# Nanobody designs against a Flavobacterium copper chaperone

The target is a copper chaperone from Flavobacterium, possibly a single domain of it.

Target sequence: METNLNHILVFKTNIDQLSTDCALSESLGKQTGISQWSIDHEDCDRVLRIVSKTLSNHDIISLINAHGFECAELP

Starting nanobody, numbered sequentially rather than by an antibody scheme: QVQLVESGGGLVQAGGSLRLSCAASGFTSRGYINAWFRRAPGKEREFVAYIISGGSFIEYTDSVKGRFTISRDHAKNTVSLQMNSLRPEDTAVYYCAKVRKTFSGNYIYWGQGTRVTVSA

Modelled complex:
Amino acid sequence: METNLNHILVFKTNIDQLSTDCALSESLGKQTGISQWSIDHEDCDRVLRIVSKTLSNHDIISLINAHGFECAELP
Amino acid sequence: QVQLVESGGGLVQAGGSLRLSCAASGFTSRGYINAWFRRAPGKEREFVAYIISGGSFIEYTDSVKGRFTISRDHAKNTVSLQMNSLRPEDTAVYYCAKVRKTFSGNYIYWGQGTRVTVSA
Repeated sequence: METNLNHILVFKTNIDQLSTDCALSESLGKQTGISQWSIDHEDCDRVLRIVSKTLSNHDIISLINAHGFECAELP
Repeated sequence: QVQLVESGGGLVQAGGSLRLSCAASGFTSRGYINAWFRRAPGKEREFVAYIISGGSFIEYTDSVKGRFTISRDHAKNTVSLQMNSLRPEDTAVYYCAKVRKTFSGNYIYWGQGTRVTVSA
């Protein structure tokens, strides 16, 4: 099955290197619906990228908000 | 306002190499996905490769894995596709693209395309 761009979810966040803790990283890494993730800390939008076949944008926003960070549609 | 310009296409013999480049201008966000697509004669446009976050995520369609390499020069806002061990079935118009992911769907900015012909 080929990798599809539709399974990539992209968000603007306020997650920075100094604010990121082990809890967020562990939560993202343990989420069974997330196969890959990354955060571009050097970008002004701190873009979070998620690869998931099963999770929605709302699911990700809820997860990130639960750790105290903002997460929204990329402008 | 925004613009994507491909270069590097041409005619090459099977087994040869070409390097495609895509110059982008007018884009305000670094968060777009950089990709290459191609359209072979008589076929629909198909995904070839994408690159995200300065190389953290790179994916290729199966038929080009090990032969094509996508890369990004962030300082010059260019994306390249190195195509090695070319085959006649790689003959296509190659398009660079920037994909803006929104909650309602994708918006894709397309280049004009560059023709690659691989002769037997």

All structures and binding outcomes here are computer predictions, not measurements.

Design 1. Predicted binding with F103Y worsens. In the starting nanobody, F103 of CDR3 rests against target F11, N57, I61 and E73, and its backbone hydrogen-bonds to E73. The tyrosine variant cannot be placed reliably. Tyrosine adds only a hydroxyl, so this partly hydrophobic site may lack the room or a partner for it.

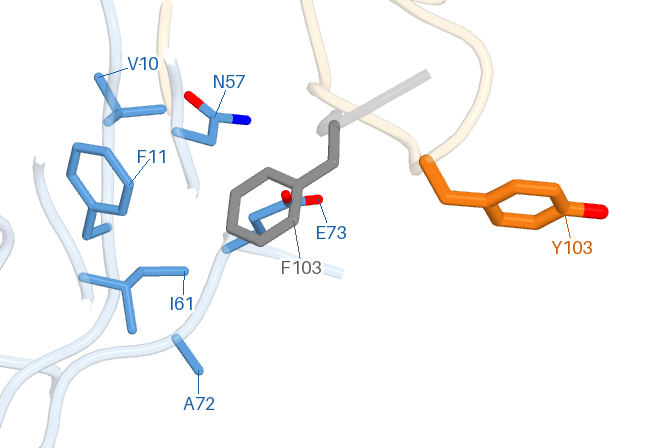
F103Y beside target F11, N57, I61 and E73, with the old side chain gray, the new one orange and target residues blue. Only one of the repeated predictions is pictured each time, with dashes for its possible hydrogen bonds; the text counts only contacts that most of the models share.

Design 2. Carrying F57I, the binder is predicted to bind like the current lead, which remains the starting nanobody. F57 in CDR2 lies across target Q36, W37, S38, R49 and V51. Isoleucine keeps Q36, W37 and V51, while binder R100 gains a hydrogen bond to the backbone of target P75. An aromatic ring seems unnecessary on these strands.

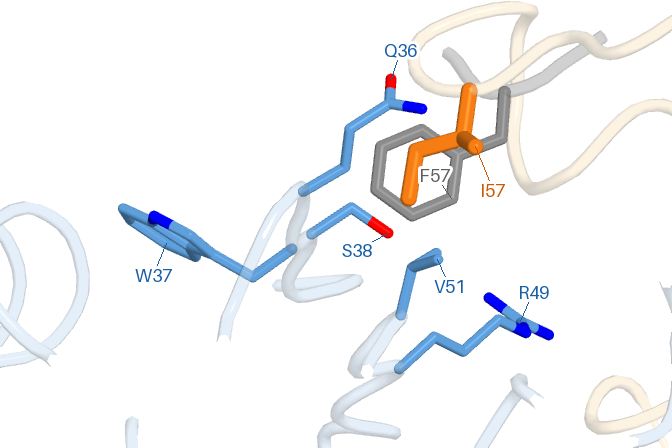
F57I with target Q36, W37, S38, R49 and V51.

Design 3. Against the current lead, I52T is predicted to leave the nanobody a poorer binder. I52 in CDR2 contacts target I8 and R49, and the variant has no dependable pose. Threonine offers less hydrophobic surface, a loss that CDR2 as it stands may be unable to offset.

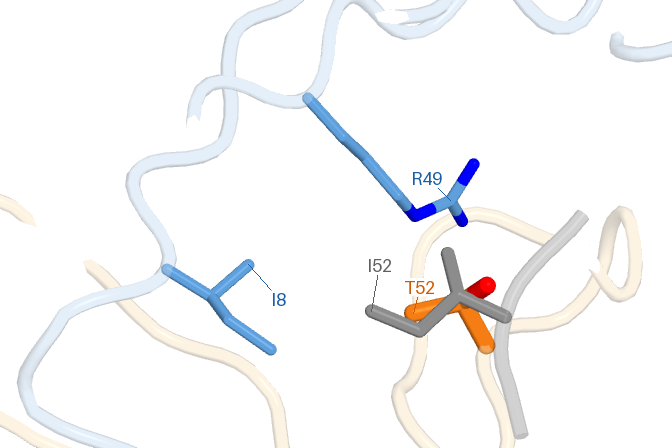
I52T with target I8 and R49.

Design 4. Predicted binding with G54D, S56E and E59S improves. None of these CDR2 positions has a lasting target contact beforehand, and afterwards only E56 grazes target Q36 and S38. The swaps redistribute negative charge, but the contacts do not explain the gain or single out one swap. All three carry forward in the new lead.

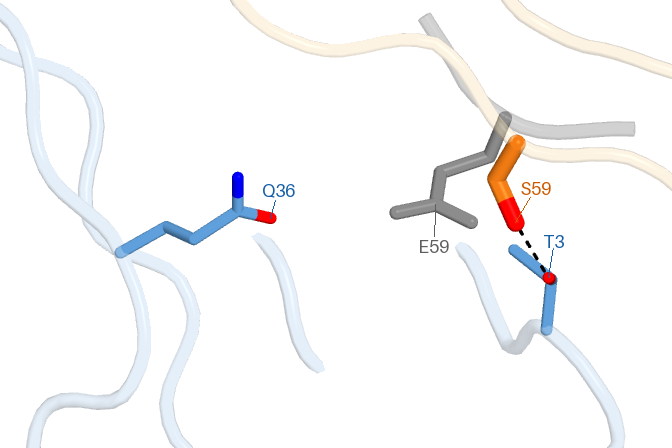
E59S with target T3 and Q36.

Design 5. Carrying F57I, the binder is expected to bind about as well as the current lead. Position 57 keeps target Q36, W37 and V51 and trades R49 for S38. Binder S53 gains a hydrogen bond to target S38, and binder K101 settles against target I8. These changes appear to balance, and the swap is not kept.

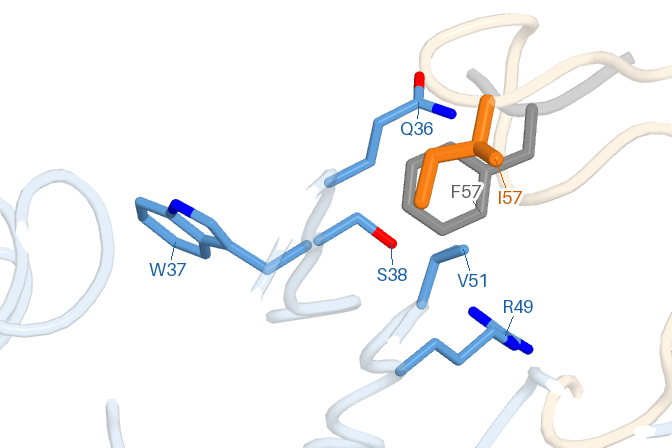
F57I among target Q36, W37, S38, R49 and V51.

Design 6. Against the current lead, F103Y is predicted to make a far poorer binder. Phenylalanine still sits against target F11, N57, I61 and E73, whereas tyrosine again yields no trustworthy complex. The revised CDR2 does not appear to make the extra hydroxyl any more acceptable.

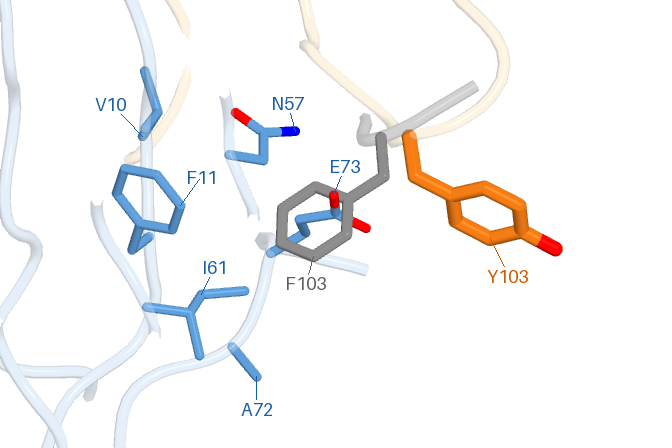
F103Y with target F11, N57, I61 and E73.

Design 7. Computed binding with R30H, I33M and S53L worsens. In the lead's CDR1, R30 forms a salt bridge with target D40, touches D43 and hydrogen-bonds through its backbone to R49, while I33 covers target L5 and I8. Binder S53 hydrogen-bonds to target R49. The variant's placement is uncertain. Short, mostly neutral histidine could forfeit the salt bridge and leucine has no hydroxyl, but the effects of the three swaps cannot be separated.

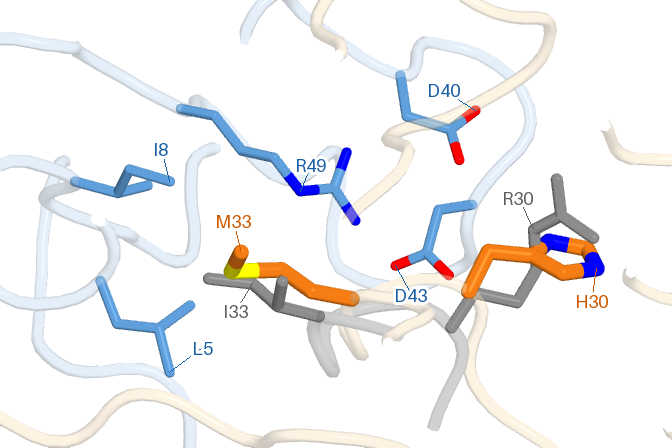
R30H and I33M with target L5, I8, D40, D43 and R49.

Design 8. Carrying S29M, the binder is predicted to bind far worse than the current lead. S29 in CDR1 only brushes target L74, and the variant finds no clear pose. So light a contact does not explain the drop, though the loop may need a small or polar residue here.

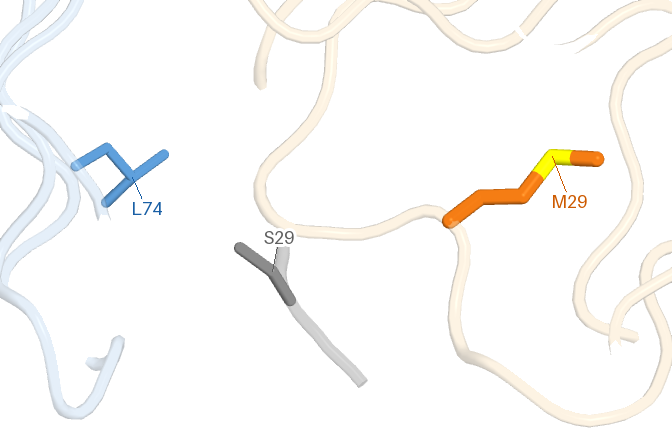
S29M near target L74, with the variant laid onto the earlier design's pose.

Design 9. Against the current lead, R30K, F57M and F103V are predicted to give a far poorer binder. No reliable structure emerges. Lysine keeps the charge that pairs with target D40, and methionine offers a nonpolar chain to target W37 and V51, but both change shape. Valine is probably too short to span target F11, N57 and I61. Any of the three may contribute.

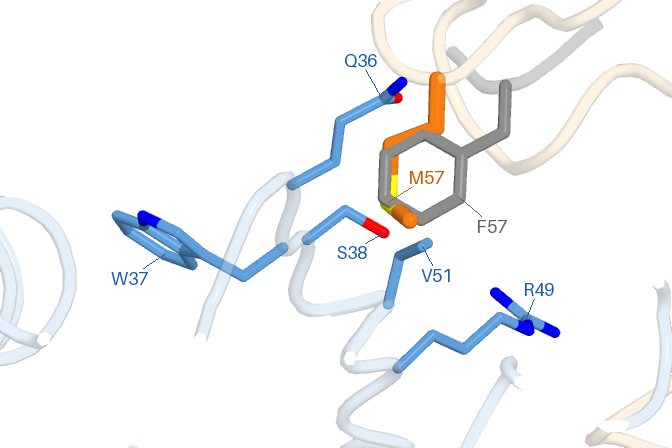
F57M with target Q36, W37, R49 and V51.

Design 10. Modelled binding with I33N worsens sharply. Binder I33 lies against target L5 and I8, and with asparagine the binding mode is unresolved. A polar amide is a poor partner for two aliphatic side chains, so this lone swap suggests that position 33 needs hydrophobic character.

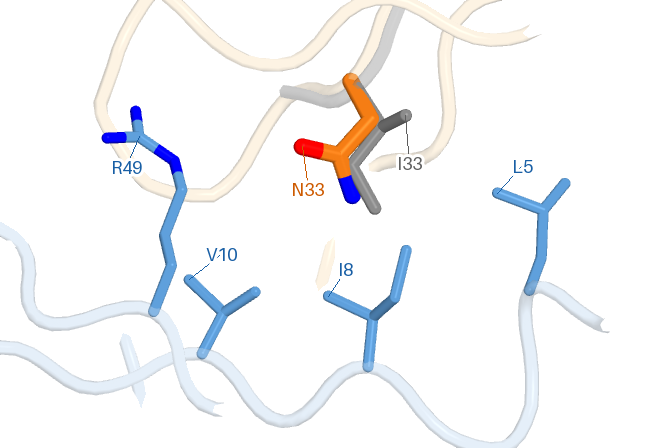
I33N near target L5, I8, V10 and R49, with the variant laid onto the earlier design's pose.

Design 11. Carrying G31L, the binder is expected to bind worse than the current lead. G31 in CDR1 skims target V10, V47, R49 and L74, and the leucine variant cannot be positioned with confidence. The loop may pass too close to the target for a side chain, or may need glycine's backbone freedom.

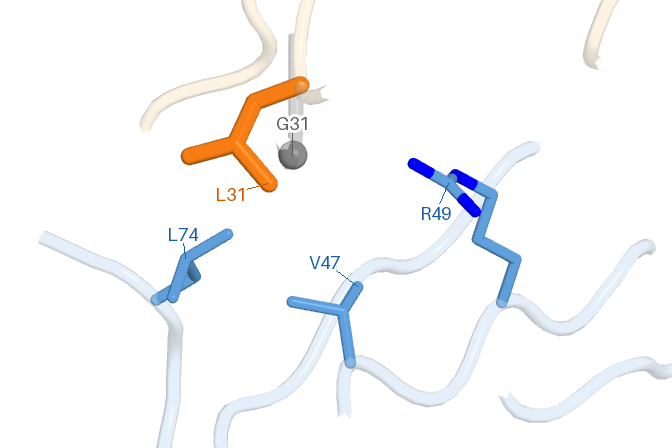
G31L with target V47, R49 and L74.

Design 12. Against the current lead, R30K, Y50D and S104T are predicted to leave a much weaker binder. In the lead, R30 pairs with target D40, Y50 of CDR2 covers target L5 and I8, and S104 of CDR3 just reaches target E73. The new contacts cannot be read reliably. A carboxylate facing two hydrophobic residues is a plausible cost, although Y50D is not tested alone.

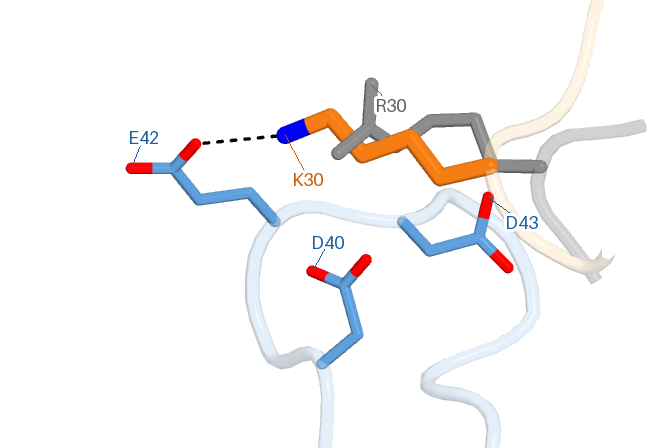
R30K with target D40, E42 and D43.

Design 13. Predicted binding with I52L, S53D and E56M holds. Binder L52 keeps target I8 and R49, D53 loses serine's hydrogen bond to R49, and M56 only grazes target S38. Meanwhile binder D54 gains a hydrogen bond to target S38 and lies against R49 in a salt bridge, which may repay the loss. The lead is unchanged.

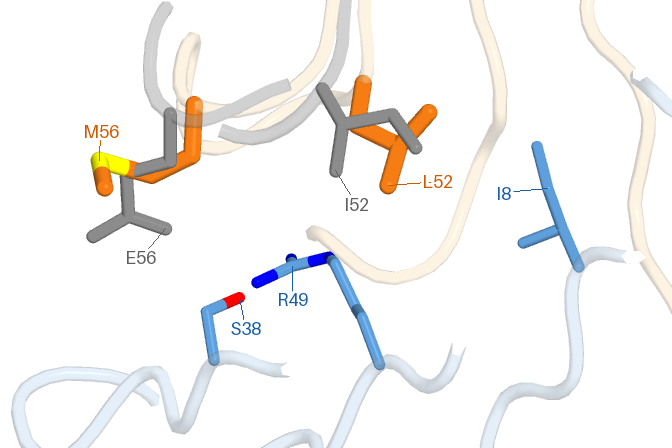
I52L and E56M with target I8, S38 and R49.

Design 14. Carrying R30Y, S53D and F57H, the binder is predicted to bind far worse than the current lead. It has no convincing pose. Tyrosine cannot form a salt bridge with target D40, and histidine brings polarity to target W37 and V51. S53D is tolerated in design 13, which points tentatively to the other two swaps.

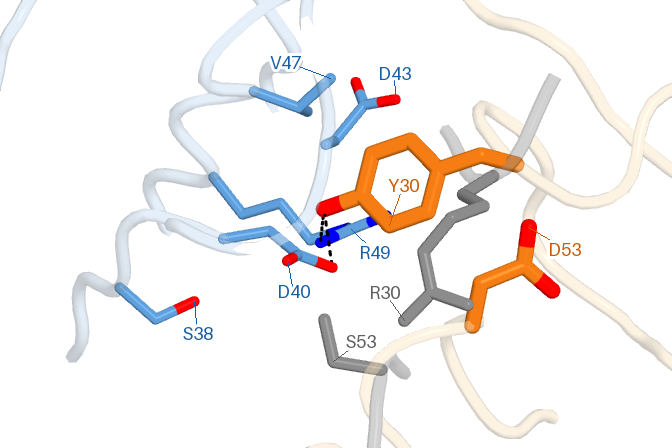
R30Y and S53D with target S38, D40, D43 and R49.

Design 15. Against the current lead, I52T is predicted to make the nanobody a better binder. T52 gives up target I8 but keeps R49. Binder D54 now hydrogen-bonds to target S38 and leans on R49, despite nearing the like charge of target D40. The smaller residue may let D54 settle in, which would explain the opposite result in design 3, where position 54 is glycine. I52T joins the lead.

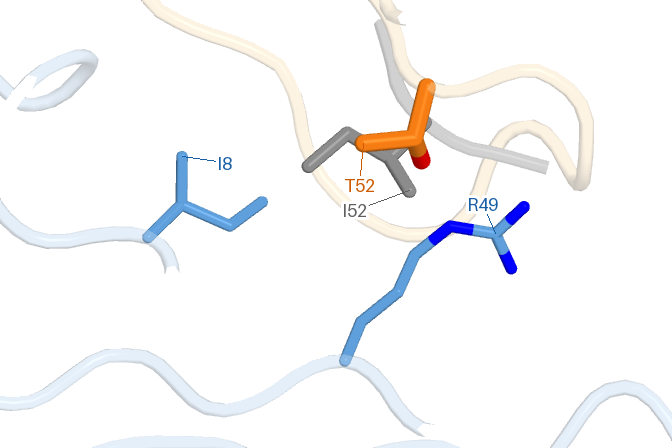
I52T beside target I8 and R49.

Design 16. Computed binding with R100D, K101I and F103N worsens greatly. In the lead's CDR3, R100 hydrogen-bonds to the backbone of target L74 and P75. Binder K101 bonds to the backbone of target L5 and lies along I8 and V10, while F103 occupies its usual site. The variant has no settled pose. Removing two positively charged donors and an aromatic ring together probably undoes the loop's hold.

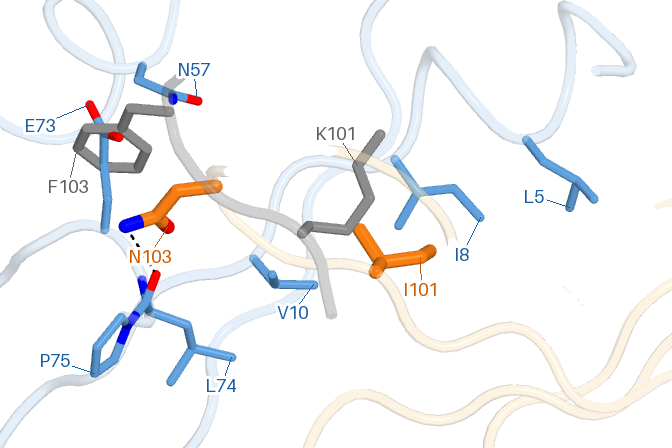
F103N and K101I with target L5, I8, V10, N57 and E73.

Design 17. Carrying G31A, the binder is predicted to bind worse than the current lead. The new methyl meets target V47, but binder F103 loses target F11, N57 and I61. A small gain in CDR1 thus seems to unseat CDR3. Together with G31L, this argues for glycine here.

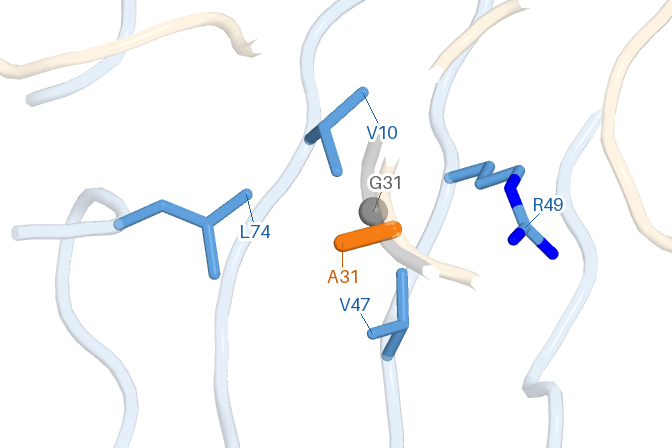
G31A with target V10, V47, R49 and L74.

Design 18. Against the current lead, F57I is predicted to give a far better binder. I57 keeps target I8, W37, R49 and V51 and releases Q36. The gains come in the binder's framework: F37 meets target L5, F47 meets target N4, and the Y60 backbone hydrogen-bonds to N4. The same swap is neutral in designs 2 and 5, so smaller residues at both 52 and 57 may be needed to draw the framework closer. The swap is kept.

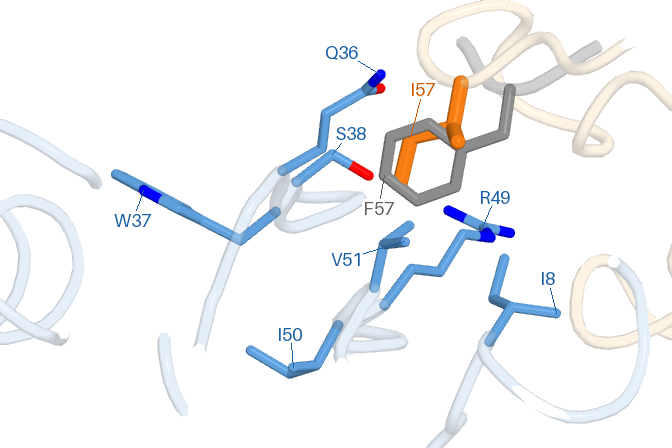
F57I with target I8, Q36, W37, R49 and V51.

Design 19. Predicted binding with R30H, Y50W and I57T worsens steeply. H30 loses the bonds to target D40 and R49 and scarcely reaches D43. W50 keeps target L5 and I8 but trades N4 for T3, and T57 replaces its nonpolar contacts with hydrogen bonds to target Q36 and R49. The binder shifts, pulling F37 off target L5 and F47 off N4 and L5. The new bonds apparently cannot cover these losses, though no single swap can be blamed.

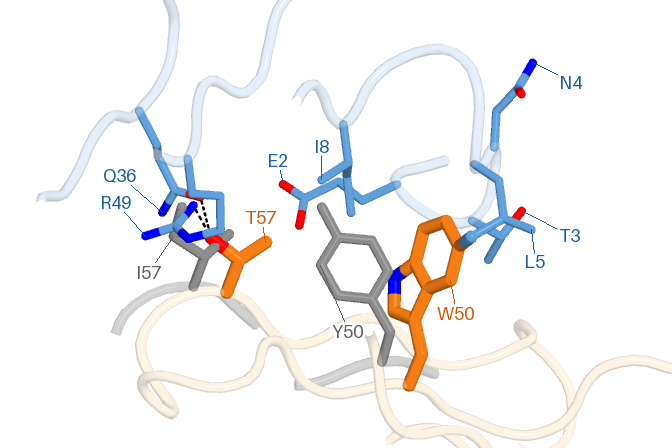
I57T and Y50W with target T3, N4, L5, I8, Q36 and R49.

The best overall is design 18, which carries I52T, G54D, S56E, F57I and E59S. Its interface is modelled with confidence, and it is predicted to bind far better than the starting nanobody.

Final sequence: QVQLVESGGGLVQAGGSLRLSCAASGFTSRGYINAWFRRAPGKEREFVAYITSDGEIISYTDSVKGRFTISRDHAKNTVSLQMNSLRPEDTAVYYCAKVRKTFSGNYIYWGQGTRVTVSA

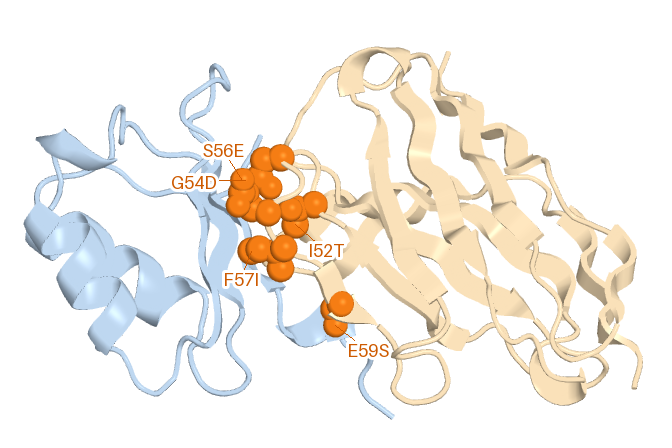
The whole final complex, with the target pale blue, the binder pale orange and side chains that differ from the start as orange spheres.

The predictions favor a binder that covers target L5 and I8 with hydrophobic side chains. Binder I33 and Y50 touch both, and F37, F47 and V99 add to the cover on L5, while S59 and the Y60 backbone hydrogen-bond to neighboring target N4. In CDR3, they favor lysine at 101 to reach the target backbone at L5 and I8, and phenylalanine at 103 against target F11, N57, I61 and E73.

Around target D40 and R49, they favor complementary charges, with binder R30 pairing with D40 and binder D54 with R49. Compact CDR2 residues help only in context: threonine at 52 once the swaps at 54, 56 and 59 are present, and isoleucine at 57 once T52 is. The predictions disfavor tyrosine at binder position 103, asparagine at 33, methionine at 29 and added bulk at G31. Every design that replaces R30 or Y50, or puts a polar residue at 57, also fares worse, though those swaps are only seen in combination.